The target is the Celp0028 effector-like protein from Hymenoscyphus.

Target sequence: MYLAPFIGFALASTCATVSASALIPRALSVDEMLAFVDGEIQVVNKAAYLTETDNLMPPPNFTHSLHNRDTFDSSLVKRDCKRKQDIIVSTNIQRFLGDDVPMSTAIKADSTDVTIAVTDGYEIGNSITTSTTGSLNFFSEMLGISFGVEKGRTWTSSYSTAYTFTVPKGKYGVVVSNLWTNRHEGYKMTGCVGEVGEKISYSSDSYESGEYSKLSWPKGTISICISEEYPVKKCRGDGFVDS

Starting minibinder sequence: SKAREEIIEILFELQLYVVEVMEDEEPDEEANKKVEKLFKELRNKLKNYFKDEEKKKEALKLLKELYEIYKANDNDDESIDKARIIVQKIIELL

The predicted pose of the binder on its target:
């Protein structure tokens, strides 16, 4: 009886593979999200997490207004400008949980609930918006020097089944992320002695890296956004996801 | 804030003047008088601005370093860059 011991251990191994059903990817419901709690990824109640987070760090409630209008008080004698000078000034620094960004295509669950995962090729990166595109390199360099913002830092999603997300029967669903956003707003001052100086507005959003069970992505949340219709309306923010 | 913006504008004006004077081939008494006035004004405003004593100490130290660059009157690119960096550091404390 060559394999009698192996048959016994194989049955025990089969019992261990029943414990592997505990390895079935955790399928998050519509009421759940992945979030960082005490530096670790956890499954949390979505409504409770968002309510607490928005109470502590409310999202901005207005669209950033860029303007390129201001003067320095100058009672100075006009002099020839040999070298213009530039500085960066931050007027507002915020940290908040951002609006929905896509991490999958939208799908429709027809006759039964389905699960979907994070898919490849969704990009997010540190960004700069300015009224004058000629100033982008200045802002990129100075945000790095002054605030530690990585120049040109980007993330790209990759396929992961460590977590899956439930789309209820008859609904559309899309995997979304809400990112912890560091927003700097302000201006570049530029000028010379005896000349009217300029303020050139900017806004910068930057992110910090997180690890979601081997997915490298900015720190934030990942969850499912459900809609009765396509395109899927953002669950957090204005407009549509991936439309 | 209004106080923060006033300090930044004075600080940038000071930077512009320091660079201009450092690039002058001939002394300009009016420009140097203006620079000295700006340094005195800015020192007083920085003293009154900060509640945090460590930030106040650092800002005044940086302002003194900027004054030393101005008095050294070297017109090379390194000195002008140092002046700008000092101004930027003071702004970061505000």
């Amino acid at each position: 009886m060559y394999l009698a011991p192996f048959i016994g251990f194989a049955l025990a191994s089969t019992c261990a593979t029943v414990s592997a059903s505990a390895l079935i990817p955790r399928a998050l419901s519509v009421d759940e999200m992945l979030a960082f709690v005490d530096g670790e990824i956890q499954v949390v109640n979505k409504a409770a997490y968002l309510t607490e987070t928005d109470n502590l760090m409310p999202p901005p409630n207005f669209t950033h207004s860029l303007h390129n209008r201001d003067t320095f008080d100058s009672s100075l004698v006009k002099r020839d400008c040999k070298r213009k000078q530039d500085i960066i000034v931050s007027t507002n620094i915020q940290r908040f949980l951002g609006d929905d960004v896509p991490m999958s295509t939208a799908i429709k669950a027809d006759s039964t609930d389905v699960t979907i995962a994070v898919t490849d090729g969704y990009e997010i990166g540190n960004s700069i918006t300015t009224s004058t595109t000629g100033s982008l390199n200045f802002f990129s360099e100075m945000l790095g020097i002054s605030f530690g913002v990585e120049k040109g830092r980007t993330w790209t999603s990759s396929y992961s089944t460590a977590y899956t997300f439930t789309v209820p029967k008859g609904k559309y669903g899309v995997v979304v992320s809400n990112l912890w956003t560091n927003r700097h707003e302000g201006y570049k001052m530029t000028g010379c002695v005896g000349e009217v100086g300029e303020k050139i507005s900017y806004s910068s959003d930057s992110y910090e890296s997180g690890e979601y069970s081997k997915l490298s992505w900015p720190k934030g949340t990942i969850s499912i956004c459900i809609s009765e219709e396509y395109p899927v309306k953002k669950c957090r923010g204005d407009g549509f996801v991936d439309s | 804030s209004k106080a923060r913006e006033e300090i930044i504008e004075i600080l940038f004006e000071l930077q512009l003047y320091v660079v201009e004077v450092m690039e002058d081939e001939e002394p300009d008494e009016e420009a140097n008088k203006k620079v000295e006035k700006l340094f005195k004004e800015l020192r007083n405003k920085l003293k009154n601005y900060f509640k945090d004593e460590e930030k106040k100490k650092e800002a005044l130290k940086l302002l003194k370093e900027l004054y030393e660059i101005y008095k050294a009157n070297d017109n090379d690119d390194e000195s002008i860059d140092k002046a700008r960096i000092i101004v930027q550091k003071i702004i970061e404390l505000l």

Every structure and effect described here is a computed prediction, with no laboratory measurement behind it.

## Candidate 1

With the starting design as the template, D77E + I80F is predicted to be neutral. Both positions lie on binder helix 4, facing target R83. The longer acid keeps the salt bridge, and the aromatic ring rests against the arginine as isoleucine did.

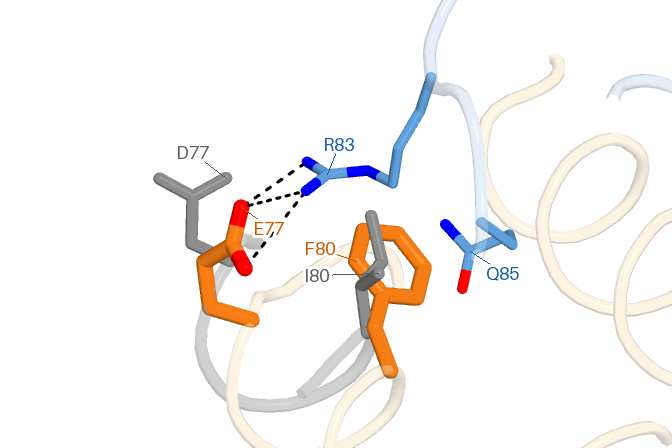
D77E + I80F beside target R83 and Q85, with old side chains gray, new ones orange and target residues blue. Throughout, dashed lines are the polar contacts of just the one model drawn; the description keeps to bonds found in a majority of the models.

## Candidate 2

E9M + E13R, on helix 1, is also predicted to be neutral. Position 9 trades a salt bridge with target K199 for nonpolar contact with target F72 and M189. Position 13 leaves target L76 and hydrogen-bonds to the backbone of target D73. Gains may offset losses.

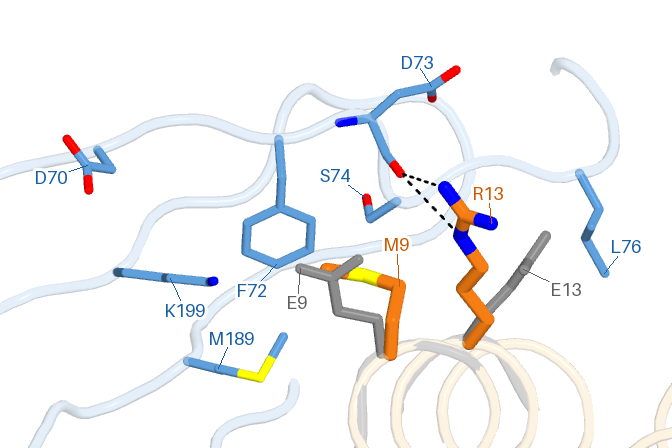
E9M + E13R among target F72, D73, L76, M189 and K199.

## Candidate 3

The pair R4I + Y17V is predicted to be deleterious. Isoleucine cannot reproduce the arginine's hydrogen bond to the backbone of target S90. Valine, smaller than tyrosine, keeps target V193 but loses target L76. The binder also shifts, and either helix 1 edit could be responsible.

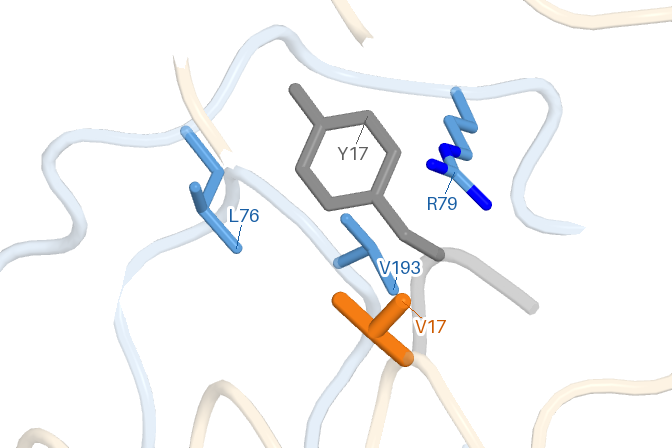
Y17V near target L76, R79 and V193.

## Candidate 4

For D77E + E92N, the predicted effect is neutral. The salt bridge to target R83 persists. Near the end of helix 4, asparagine touches and hydrogen-bonds to target S146 as glutamate did, so that contact appears not to need a charge.

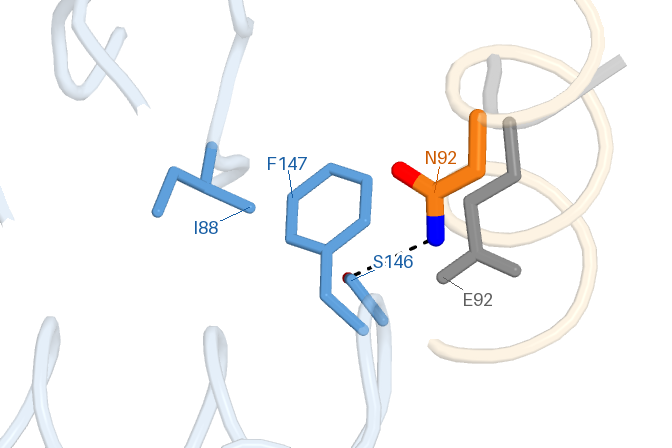
E92N beside target I88, S146 and F147.

## Candidate 5

F12V + E23M + I80L is predicted to be strongly deleterious. In the template, F12 on helix 1 fills a largely nonpolar patch formed by target F72, Q85, I87, M189, T190 and G191. Valine reaches only target V89. Position 23 loses its hold on target K82 and its salt bridge to target R83, while position 80 loses steady contact. Emptying the patch is a plausible cause, though not an isolated one.

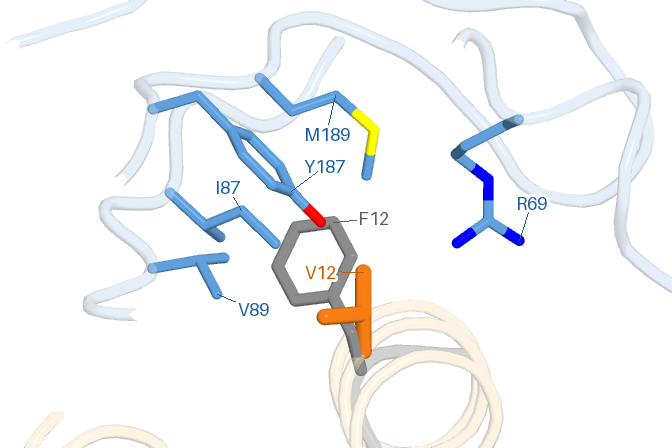
F12V near target I87, V89 and M189, with the old binder overlaid on the new pose.

## Candidate 6

Together, R4K + E20V + D24E are predicted to be deleterious. Lysine only grazes target S90, without the backbone hydrogen bond. Valine still touches target R79 and V193 but cannot form a salt bridge, whereas the loop acid at 24 keeps its bridge to that arginine. Positions 4 and 20 are thus the likelier causes.

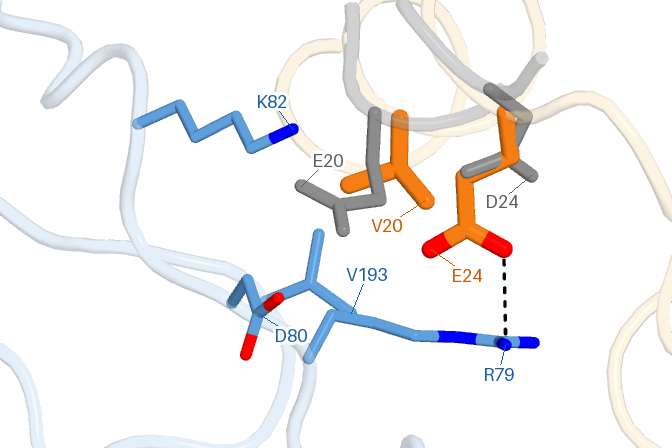
E20V + D24E beside target R79, K82 and V193.

## Candidate 7

The prediction for I8W + F12Q + A31Q is strongly deleterious. The binder can no longer be placed reliably, so its new contacts are unknown. Tryptophan may crowd target V89, where isoleucine sat, and polar glutamine may suit the patch around position 12 poorly. Position 31, on helix 2, only brushes target R79 in the template.

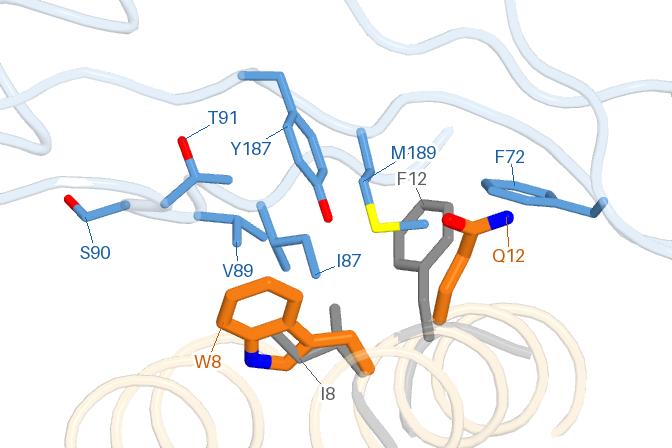
I8W + F12Q overlaid on the template's pose, near target F72, I87, V89 and M189.

## Candidate 8

I10M + D77E + E92N is predicted to be beneficial and becomes the template. Contacts with target R83 and S146 persist, binder F12 adds target D86, and binder E13 adds target S74. Only I10M separates this from neutral candidate 4, which points to the methionine, at least in this combination. Yet position 10 on helix 1 makes no stable target contact before or after, so its contacts do not explain the gain.

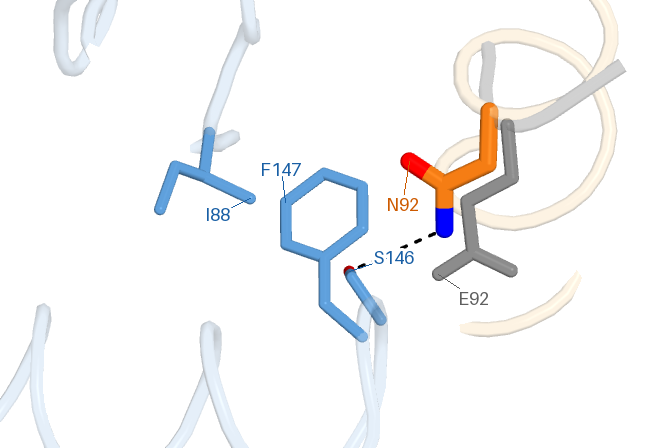
E92N with target I88, S146 and F147.

## Candidate 9

Against the new template, Y17F + K34R + R84L is predicted to be neutral. Removing the tyrosine hydroxyl costs a hydrogen bond to the backbone of target V77, but the ring still covers target V77 and V193, suggesting that packing matters more. Position 34 on helix 2 also stays against target V77. Leucine at 84 removes a positive charge near target R83 but makes little contact.

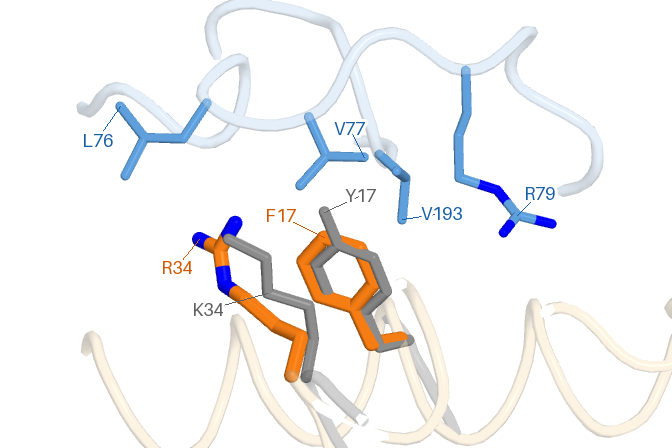
Y17F + K34R near target L76, V77 and V193.

## Candidate 10

A neutral effect is predicted for E13K + K33R + I91V. Lysine at 13 keeps target S74 and exchanges target L76 for a hydrogen bond to the backbone of target D73, so charge reversal again seems tolerated. Position 33 has no lasting target contact, and the shorter valine at 91 only skims target I87.

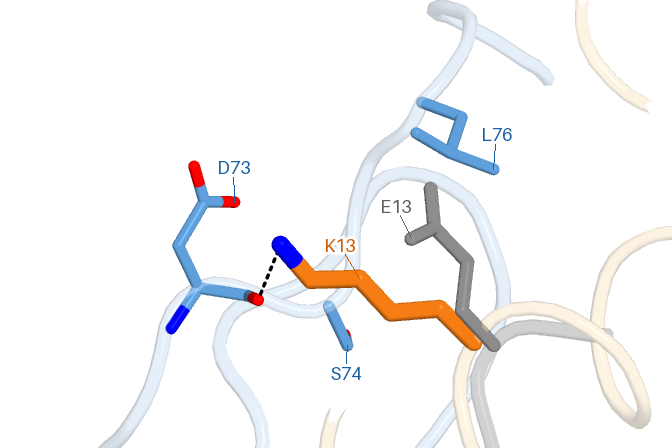
E13K beside target D73, S74 and L76.

## Candidate 11

E20W + N92V is predicted to be neutral. Tryptophan lies against target R79, K82 and V193, and the backbone hydrogen bond moves from target K82 to D80. Valine gives up the hydrogen bond to target S146 while touching both it and target F147. Added packing may compensate for lost polar contacts.

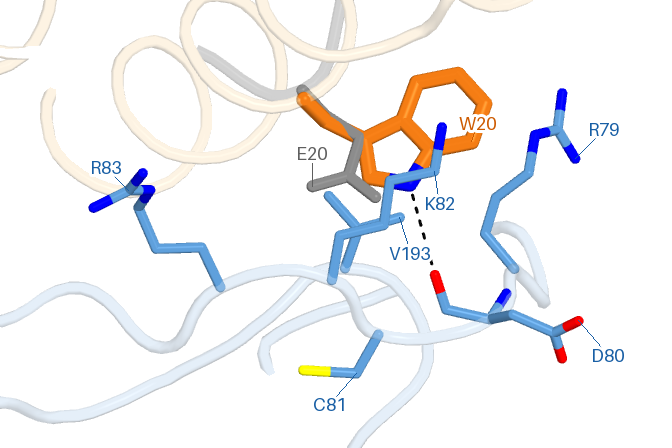
E20W among target R79, D80, K82 and V193.

## Candidate 12

Combining E9F + D24E + I91V is likewise predicted to be neutral. Phenylalanine replaces the salt bridge to target K199 with packing against target F72, much as methionine did. The longer acid at 24 still pairs with target R79 and K82, and valine at 91 again makes only glancing contact.

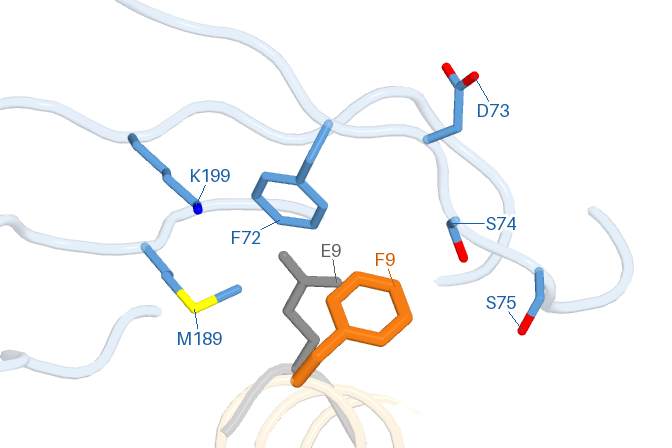
E9F near target F72, M189 and K199.

## Candidate 13

F12M + E20R + E77Q is predicted to be deleterious. Methionine retains much of the ring's patch but loses target D86 and G191. Arginine at 20 loses target K82 and brings a positive charge near target R79. Glutamine at 77 reduces the salt bridge with target R83 to a hydrogen bond. Poorer filling and poorer charge matching could both contribute.

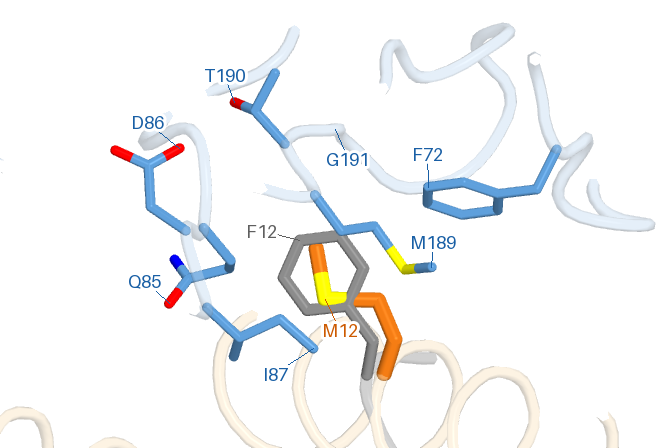
F12M among target F72, Q85, D86, I87, M189 and G191.

## Candidate 14

With E20L + R84Q, the prediction is neutral. Leucine gives up target K82 but lies against target R79 and V193, further suggesting that position 20 can do without an acid. Glutamine at 84 removes a like charge near target R83 and hydrogen-bonds to the backbone of target D86, with no net gain for the pair.

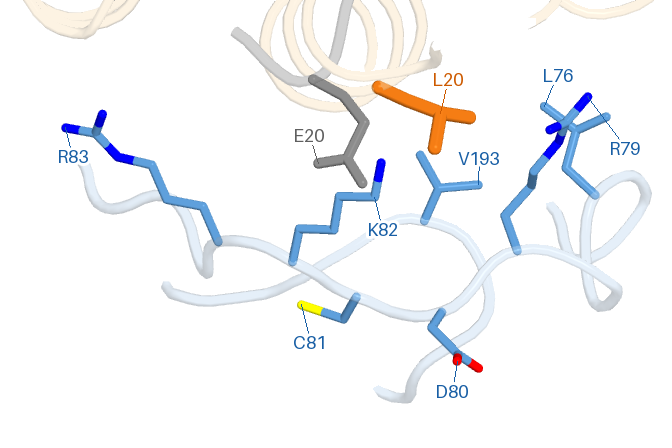
E20L beside target R79, K82 and V193.

## Candidate 15

F12K + E13V + N92F is predicted to be strongly deleterious. No dependable binding arrangement emerges. The template's contacts at stake include target S74 and L76 at position 13 and target S146 at 92. Both positions accept other edits, so the likeliest problem is the cost of burying a charged lysine in the nonpolar patch around position 12.

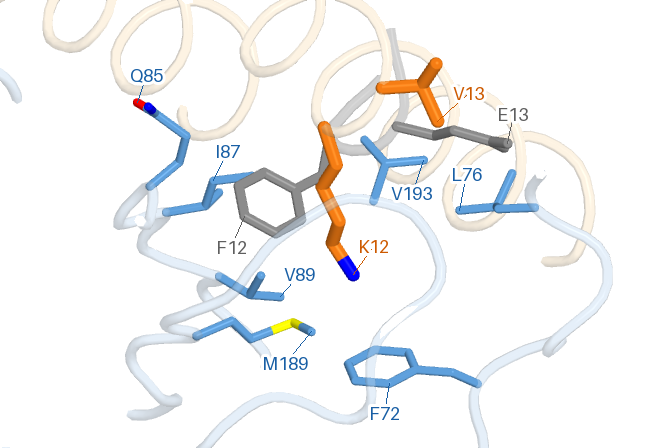
F12K + E13V overlaid on the template's pose, near target F72, L76, I87 and M189.

## Candidate 16

Q15L + I85M is predicted to be beneficial and is carried forward. On helix 1, leucine replaces a hydrogen bond to target Q85 with packing against it. On helix 4, position 85 moves from target I145 to target M142. Binder E23 and R84 also gain hydrogen bonds to target K82 and D86, respectively. Better nonpolar fit may explain the gain, but neither edit is tested alone.

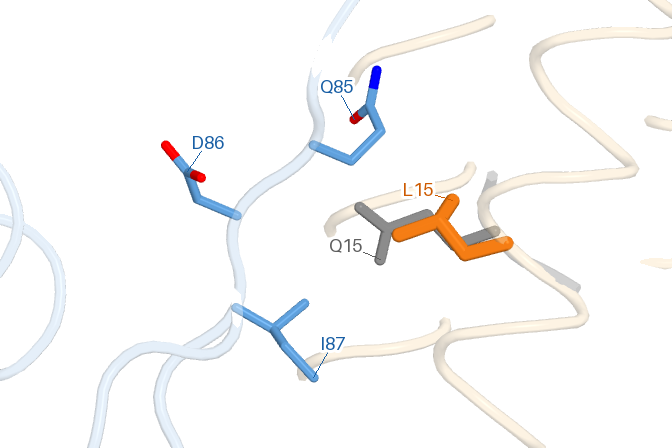
Q15L beside target Q85, D86 and I87.

## What the predictions favor

The best design is candidate 16, carrying I10M + Q15L + D77E + I85M + E92N. Relative to the start, this set is predicted to be strongly beneficial.

Final sequence: SKAREEIIEMLFELLLYVVEVMEDEEPDEEANKKVEKLFKELRNKLKNYFKDEEKKKEALKLLKELYEIYKANDNDEESIDKARMIVQKIINLL

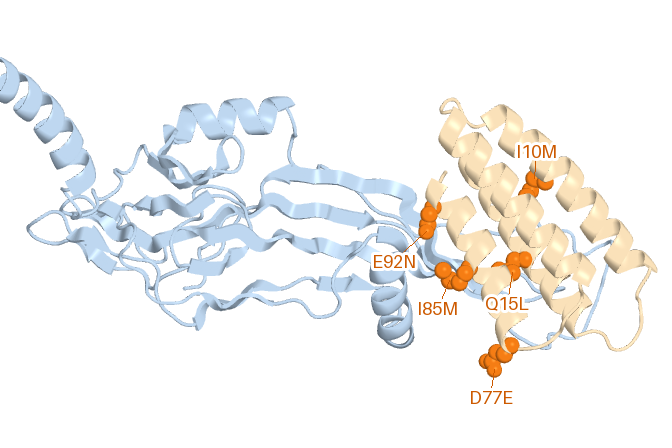
The final complex, with the target pale blue, the binder pale orange and side chains that differ from the start as orange spheres.

Binder helices 1 and 4 carry most of the modelled interface. Because edits come in groups, preferences at single positions are inferences. The predictions favor phenylalanine at 12, against target I87 and M189, flanked by nonpolar I8, L15, L16 and V19, with an aromatic ring at 17. They also favor methionine at 10 and, together with L15, at 85.

Around this core, they favor acids at 23, 24, 28 and 77, facing target R79, K82 and R83, and retain binder R4 and Q88 for hydrogen bonds to the target backbone. Positions 9, 13, 84 and 92 accept varied chemistry, and 20 accepts glutamate, leucine or tryptophan.

The predictions argue against replacing R4, shrinking 17 or 20 to valine, or placing a positive charge at 20. Above all, they favor keeping F12: every candidate that replaces it fares worse, most severely when the replacement is small, polar or charged.